Target, a nucleotidyltransferase family protein from Desulfonatronum: MIEATTIDPATMQRYRETAKRRFDALARQRDERRTKAWEVAHAAGELLRRRFHARMVWVFGSLLQDGLFHDHSDVDVAALGLRQEDILKAVAAVTSLDSDISVDLVIFEDAPKSLRQIIQAEGRPV

Starting binder, a nanobody (VHH): QVQLVESGGGLVQAGGSLRLSCAASGSIFINRPVGWYRQAPGKQRELVAAILAFDTTYYADSVKGRFTLSRDNAKNTVYLQMNSLKPEDTAVYYCNVLPGRNYWGQGTQVTVSS

Structure prediction before any mutation:
Amino acid sequence: MIEATTIDPATMQRYRETAKRRFDALARQRDERRTKAWEVAHAAGELLRRRFHARMVWVFGSLLQDGLFHDHSDVDVAALGLRQEDILKAVAAVTSLDSDISVDLVIFEDAPKSLRQIIQAEGRPV
Amino acid sequence: QVQLVESGGGLVQAGGSLRLSCAASGSIFINRPVGWYRQAPGKQRELVAAILAFDTTYYADSVKGRFTLSRDNAKNTVYLQMNSLKPEDTAVYYCNVLPGRNYWGQGTQVTVSS
């Protein structure tokens, strides 16, 4: 008869080791994605400033907050000073920067006042 | 999984109008930026209109003043009203959320005769 009231210590240790390996692998994936997201954010800032002459570019949102940037999060970027005729080109360019990490571009002048205040107070210039 | 279905294309004379529709399976358009793209034969797909956060709309210079993008969240559908059509607007038109995803619909053909 299999008495399932007690699992031997070796079997229990294998379960713990398997769970730890999965946890560590998931943590490494999130760290790697967060690092790549910052690389994409800096590339977006450089592109918006140099090619499209944005006066200011900020990262805001989940990338700035520990634990809130996950596998499907977009990089939130706000740009001030884009010319109207360049806005759609800028959107197309930043959405093409990476096949996995996506940039969500906000036109600062067109954002609600409350969001503009948050970006100015908490956003990180890039 | 997610399917995008473009419709409303057709053959129209220069100066005419068409209204394109884009329906999605699921609620992928709610609170998401959406773009309309077009692809002429032998050319790359280009973004021609976008509705961004807070329902602000932006257009490529080649279509500004002639195309109007709108969204109906109740129907999970976006539209592209195309007026004063030109032969240069001939292309297959696609919609997608922004940033673009790896899934695209079949598109809808727009042909503008001179």
């Amino acid at each position: 008869m299999i008495e399932a009231t007690t699992i031997d210590p070796a079997t229990m240790q294998r379960y713990r080791e398997t769970a730890k390996r999965r946890f560590d692998a998931l943590a490494r994936q999130r760290d790697e994605r967060r690092t790549k997201a910052w690389e994409v954010a800096h590339a977006a800032g450089e592109l918006l400033r140099r090619r499209f002459h944005a006066r200011m570019v900020w990262v805001f949102g989940s990338l700035l907050q520990d634990g809130l940037f996950h596998d499907h999060s977009d990089v939130d970027v706000a740009a001030l000073g884009l010319r109207q005729e360049d806005i759609l080109k800028a959107v197309a360019a930043v959405t093409s920067l990476d096949s996995d990490i996506s940039v969500d571009l906000v036109i600062f002048e067109d954002a609600p006042k409350s969001l503009r205040q948050i970006i100015q107070a908490e956003g990180r210039p890039v | 999984q997610v399917q995008l279905v473009e419709s409303g294309g057709g053959l129209v004379q220069a100066g005419g109008s068409l209204r394109l529709s884009c329906a999605a399976s699921g609620s992928i358009f709610i609170n998401r930026p959406v773009g309309w793209y077009r692809q002429a034969p032998g050319k790359q797909r280009e973004l021609v209109a976008a509705i961004l956060a807070f329902d602000t709309t932006y257009y490529a210079d080649s279509v500004k003043g002639r195309f109007t993008l709108s969204r109906d969240n109740a129907k999970n559908t976006v539209y592209l009203q195309m007026n004063s059509l030109k032969p240069e607007d001939t292309a297959v038109y696609y919609c997608n959320v922004l940033p673009g995803r790896n899934y695209w619909g079949q598109g809808t053909q727009v042909t503008v005769s001179s």

The site combines a hydrophobic surface with several acidic residues. The binder's framework L47 lies against target L88 and A92, and its CDR2 loop brings L52 to target V91, F54 to A111, P112 and L115, and T56 to D110. Also in CDR2, Y58 touches target I87 and I107 and hydrogen-bonds to D110. From CDR1, R32 forms a salt bridge with target D74, while P99 in CDR3 rests against target T95 and S102.

Residues are numbered sequentially along each chain, not by an antibody scheme. All structures and outcomes here are computational predictions of the interface, not measurements.

## Round 1: position 58

Upon Y58->L, the complex is predicted to form far less readily than with the starting design. Leucine still touches target I87 and adds L88, but it loses I107 and has no hydroxyl to offer D110. The binder's T56 picks up a hydrogen bond to D110, which apparently does not compensate. The starting design remains the best design so far.

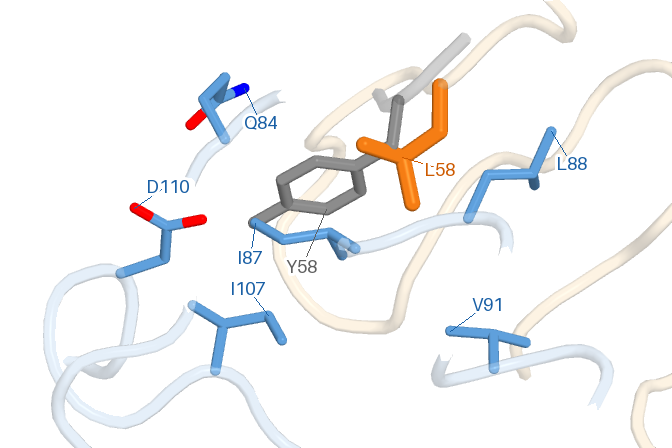
Y58->L beside target I87, L88, I107 and D110, with the old side chain in gray, the new one in orange and target residues in blue. Each close-up shows one of several predicted models, with close polar atoms joined by dashes; some don't hold up in repeat predictions, and the text doesn't count them.

## Round 2: position 58

Variant Y58->F behaves in the model as a severely compromised binder. Phenylalanine is tyrosine without the hydroxyl, so this is a clean test of that group. The hydrogen bond to target D110 disappears, and the ring trades I107 for L88 while keeping I87. The ring alone seems insufficient, and Y58 stays.

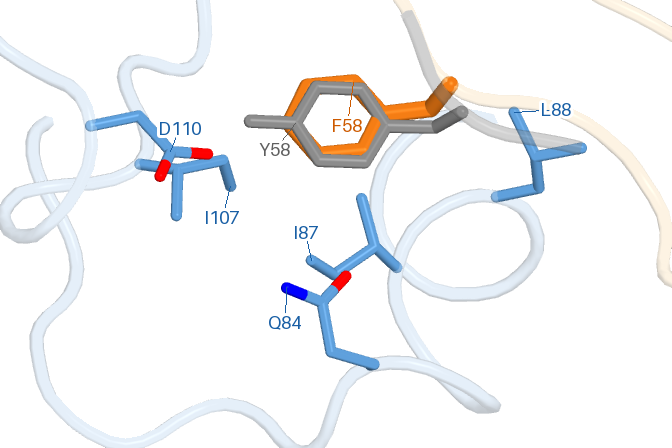
Y58->F with target I87, L88, I107 and D110.

## Round 3: position 52

For L52->D, the predicted binding verdict is strongly unfavorable. Leucine sits against target V91, whereas aspartate touches L88, with the binder in a different pose. Burying a charge against a hydrophobic surface is costly, which may explain the rearrangement. L52 is retained.

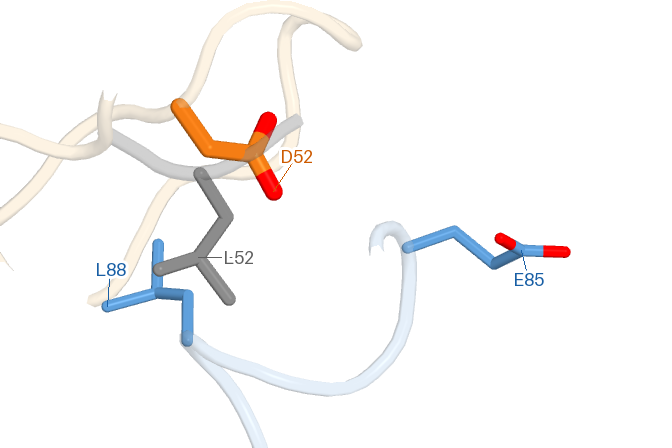
L52->D near target E85 and L88, with the old binder laid onto the new pose.

## Round 4: positions 54 and 58

The binder bearing F54->M + Y58->M is predicted to engage the target far less tightly than the best design so far. No reliable placement emerges, so new contacts cannot be described. Flexible chains replace both the ring against target A111, P112 and L115 and the tyrosine that bonds to D110. Either change could be responsible, and neither is kept.

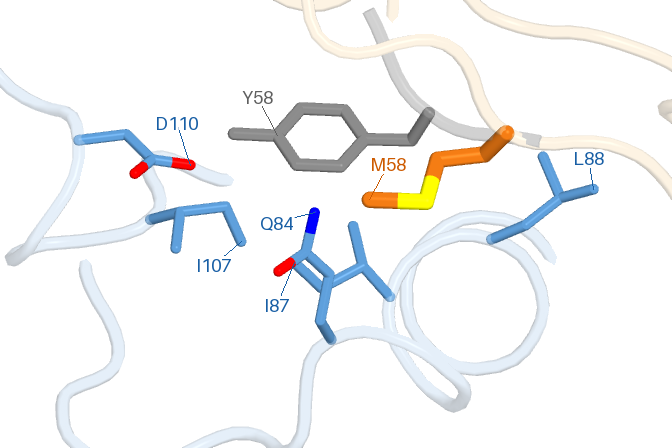
Y58->M with target I87, L88, I107 and D110.

## Round 5: positions 52 and 58

The pair L52->S + Y58->D is computed to reduce affinity sharply, and the binder's position becomes uncertain. Small polar side chains replace the residues that covered target V91, I87 and I107. Lost hydrophobic contact is a plausible cause, though the two effects cannot be separated. The starting design stands.

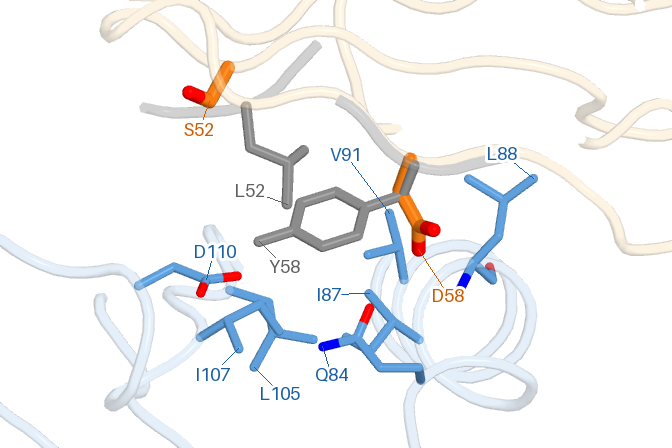
L52->S + Y58->D laid onto the earlier design's pose, with target I87, V91, I107 and D110.

## Round 6: position 56

If the binder undergoes T56->S, its complex is expected to form more readily. Threonine simply rests against target D110, while serine hydrogen-bonds to it. Removing the methyl group may free the hydroxyl to turn toward the carboxylate. Nearby, contact with target I107 passes from the binder's Y58 to its L52. This variant becomes the best design so far.

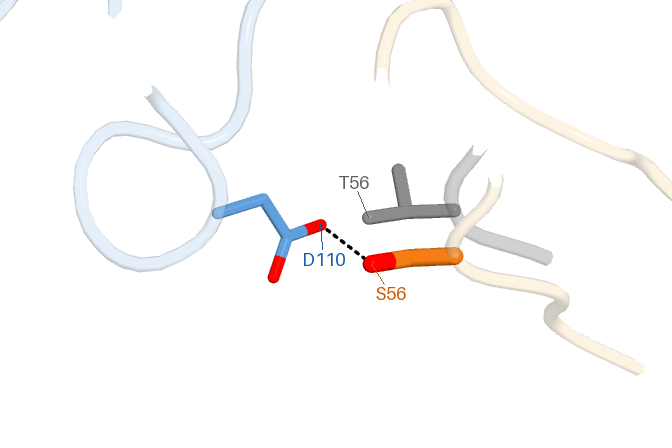
T56->S beside target D110.

## Round 7: positions 52 and 59

Upon L52->G + Y59->F, the modelled complex forms far less readily, with no dependable pose. Glycine removes the side chain that now covers target V91 and I107, whereas Y59 only grazed target L88. Position 52 is therefore the likelier cause, but the pair does not prove it. Both mutations are dropped.

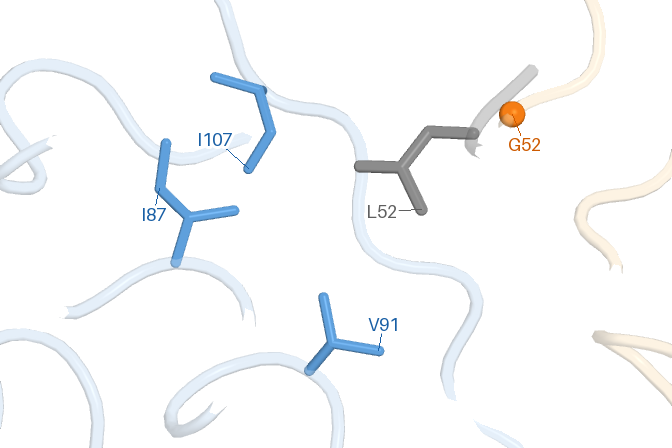
L52->G laid onto the earlier design's pose, with target I87, V91 and I107.

## Round 8: position 54

Variant F54->I is predicted to be a much poorer binder. Phenylalanine spans target A111, P112 and L115, but isoleucine reaches only A111. Although the binder's Y58 regains target I107, its L52 loses that residue, L47 loses A92, and S56 no longer bonds to D110. Hydrophobicity alone seems inadequate here, and the broad ring may help seat the whole loop. F54 stays.

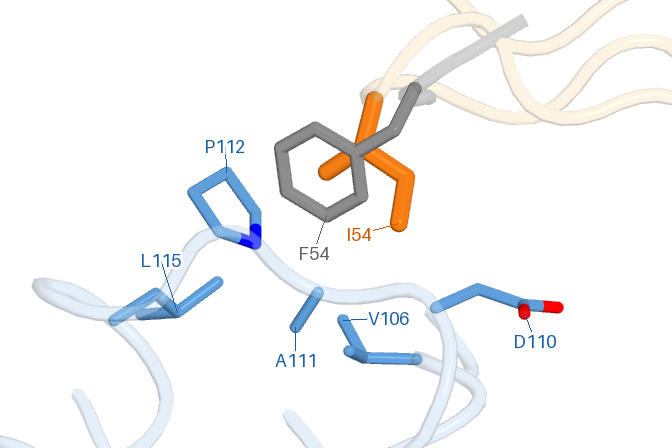
F54->I with target D110, A111, P112 and L115.

## Round 9: position 58

For Y58->F, now made alongside S56, the computed verdict is unfavorable. The ring keeps target I87 and L88 and loses only the hydrogen bond to D110, which points to the hydroxyl as useful in itself. The penalty is milder than in round 2, perhaps because serine offers D110 another partner. Tyrosine is kept.

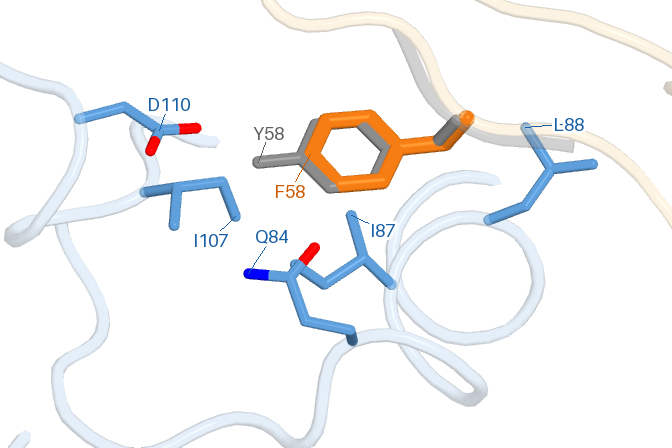
Y58->F with target I87, L88, I107 and D110.

## Round 10: positions 54 and 56

The binder bearing F54->V + S56->L is expected to hold the target far less tightly than the best design so far, and it cannot be placed with confidence. Valine is probably too short to span target A111, P112 and L115, and leucine cannot replace serine's hydrogen bond to D110. The share of each is unknown, and neither is carried forward.

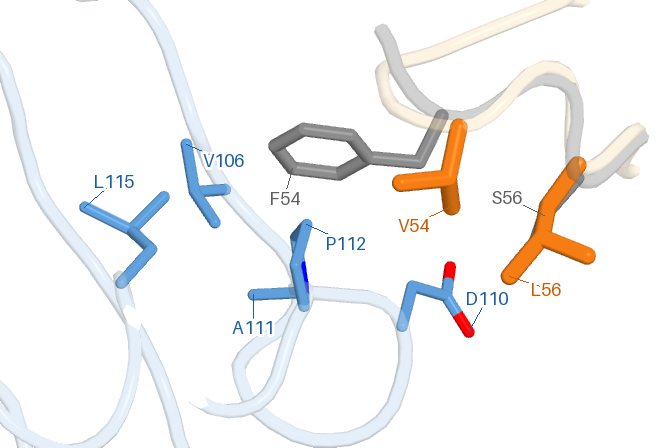
F54->V + S56->L laid onto the earlier design's pose, with target D110, A111, P112 and L115.

## Round 11: position 54

The mutation F54->D is predicted to lower affinity greatly, again leaving the pose unresolved. It removes the ring from target A111, P112 and L115 and introduces a negative charge near target D110. Lost packing and charge repulsion could both contribute. F54 remains.

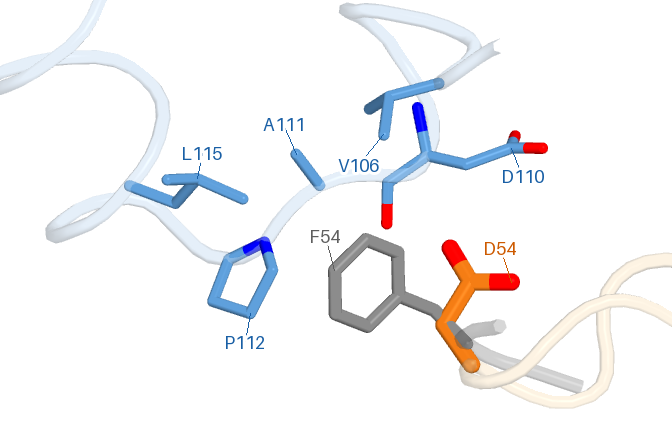
F54->D laid onto the earlier design's pose, with target D110, A111, P112 and L115.

## Round 12: positions 33 and 53

With P33->N + A53->R, the complex is expected to form more readily. In CDR1, proline hardly reached target D104, while asparagine hydrogen-bonds to it and to the backbone of L105. In CDR2, alanine had no consistent contact, while arginine forms salt bridges with target D76 and D104. The binder's P99 loses target T95.

Both new side chains suit these acidic strands, so neither can be credited alone. The double mutant is now the best design so far.

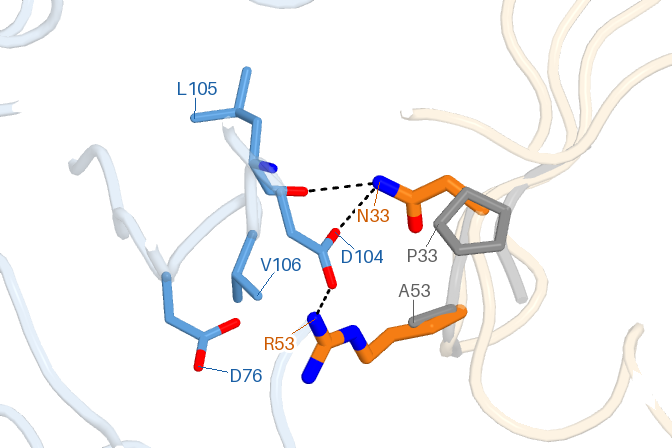
P33->N + A53->R with target D76, D104, L105 and V106.

## Round 13: position 58

Upon Y58->D, the complex is predicted to form less readily. Aspartate still touches target I87 and L88 and hydrogen-bonds to their backbone, but the bond to D110 is gone. The binder's L52 gains target I87, F54 gains V106, and the T57 backbone bonds to Q84.

New contacts do not guarantee a better design. Here they apparently fail to replace what tyrosine provides, and Y58 is retained.

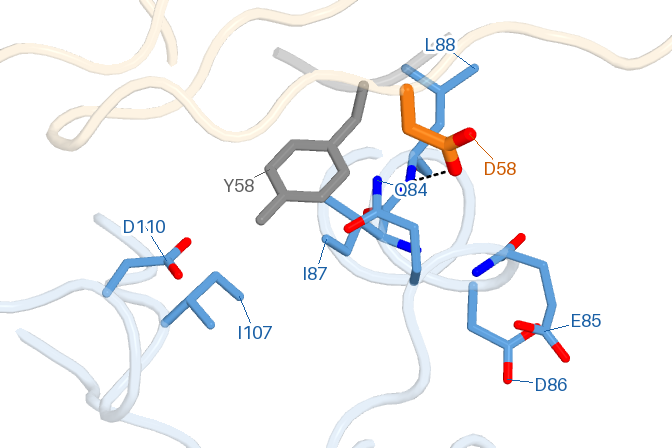
Y58->D with target Q84, I87, L88 and D110.

## Round 14: positions 54 and 58

Variant F54->A + Y58->D behaves as a far weaker binder in the prediction, which yields no trustworthy pose. Beyond losing the tyrosine's bond, it gives up the ring that lies against target D110, A111, P112 and L115. Since Y58->D alone cost less, the alanine probably deepens the loss. Neither is kept.

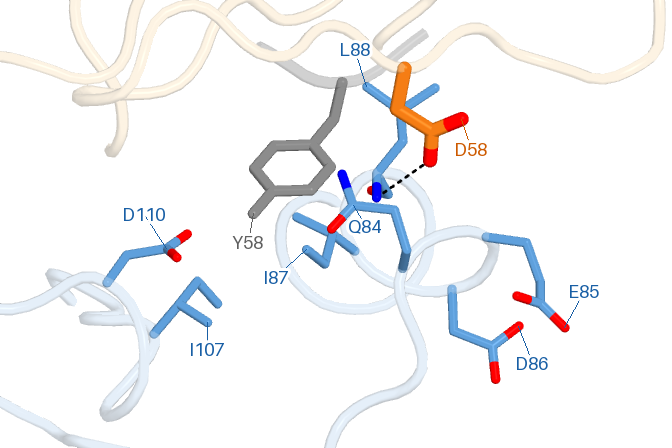
Y58->D with target Q84, I87, L88 and D110.

## Round 15: positions 58 and 100

For Y58->D + G100->S, the modelled verdict is unfavorable. Aspartate makes the same contacts as in round 13, with the same gains nearby, though the binder's L47 now loses target A92. At CDR3 position 100, neither glycine nor serine holds a lasting contact. Serine offers no evident rescue, and the round 12 design stands.

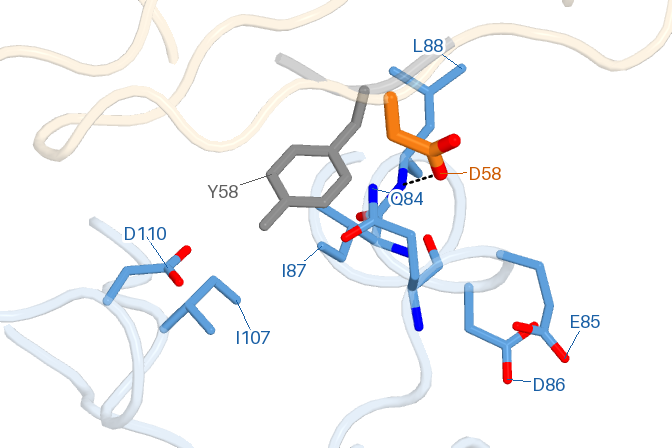
Y58->D with target Q84, I87, L88 and D110.

## Round 16: position 54

The binder bearing F54->A is predicted to engage the target far less tightly than the best design so far. Of the surface formed by target D110, A111, P112 and L115, alanine only brushes P112, and the binder's S56 loses its bond to D110. Contacts from binder R32 to target D74 and from binder P99 to target T95 return without making up the difference. As with isoleucine, losing the ring seems to unsettle its neighbor, so F54 stays.

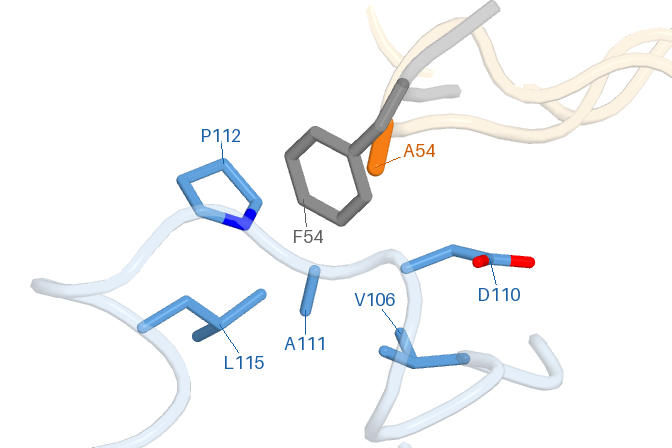
F54->A with target D110, A111, P112 and L115.

## Round 17: positions 33 and 99

The pair N33->Y + P99->D is computed to enhance affinity. Tyrosine gives up asparagine's hydrogen bonds to target D104 and L105 and lies against V91 instead. Aspartate leaves proline's contacts with target S102, V103 and D104 to touch and hydrogen-bond to H72. The binder's L47 also gains target V91, F54 gains V106, and L98 gains D74.

Fuller coverage of V91 and a new polar anchor are both plausible benefits, but no variant separates them. Both mutations are carried forward.

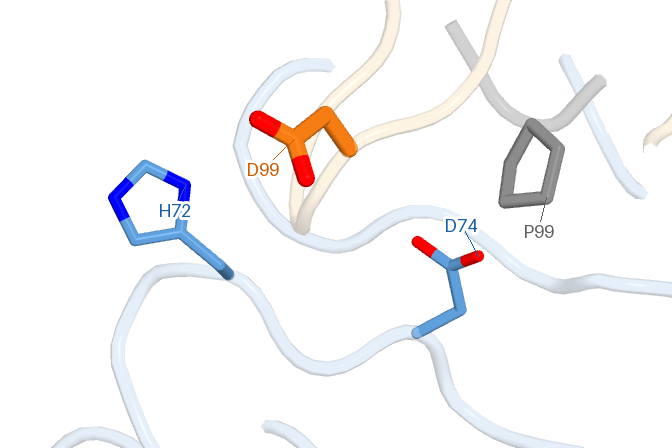
P99->D with target H72 and D74, with the old binder laid onto the new pose.

## What this target wants

The best design overall comes from round 17 and is predicted to bind far better than the start. It carries P33->Y + A53->R + T56->S + P99->D, and its interface is modelled with confidence.

Final sequence: QVQLVESGGGLVQAGGSLRLSCAASGSIFINRYVGWYRQAPGKQRELVAAILRFDSTYYADSVKGRFTLSRDNAKNTVYLQMNSLKPEDTAVYYCNVLDGRNYWGQGTQVTVSS

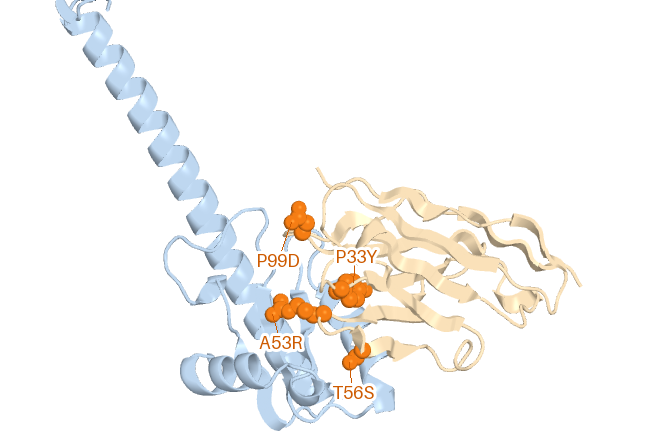
The whole final complex, with the target in pale blue, the binder in pale orange and side chains that differ from the start as orange spheres.

The predictions favor a hydrophobic center built around CDR2. Binder position 54 prefers phenylalanine's broad ring against target V106, A111, P112 and L115. Position 52 prefers leucine against target V91 and I107, with binder L47 and Y33 also covering V91. At 58, tyrosine fares best, apparently because it both covers target I87 and L88 and donates a hydrogen bond to D110. A small hydroxyl at 56, serine, gives D110 another partner.

Around this center, the favored design matches the target's polar groups. Binder R53 pairs with target D76 and D104, R32 with D74, and D99 with H72. In CDR3, the G100 backbone bonds to target R33, H72, D74 and S102, and R101 forms a salt bridge with target D100, although it also sits near the like-charged target R33. The choices at binder positions 33, 53 and 99 are supported only as parts of double mutations.

The predictions argue against smaller or charged replacements for the binder's L52 and F54, and against giving up Y58, even for a residue that brings new hydrogen bonds of its own.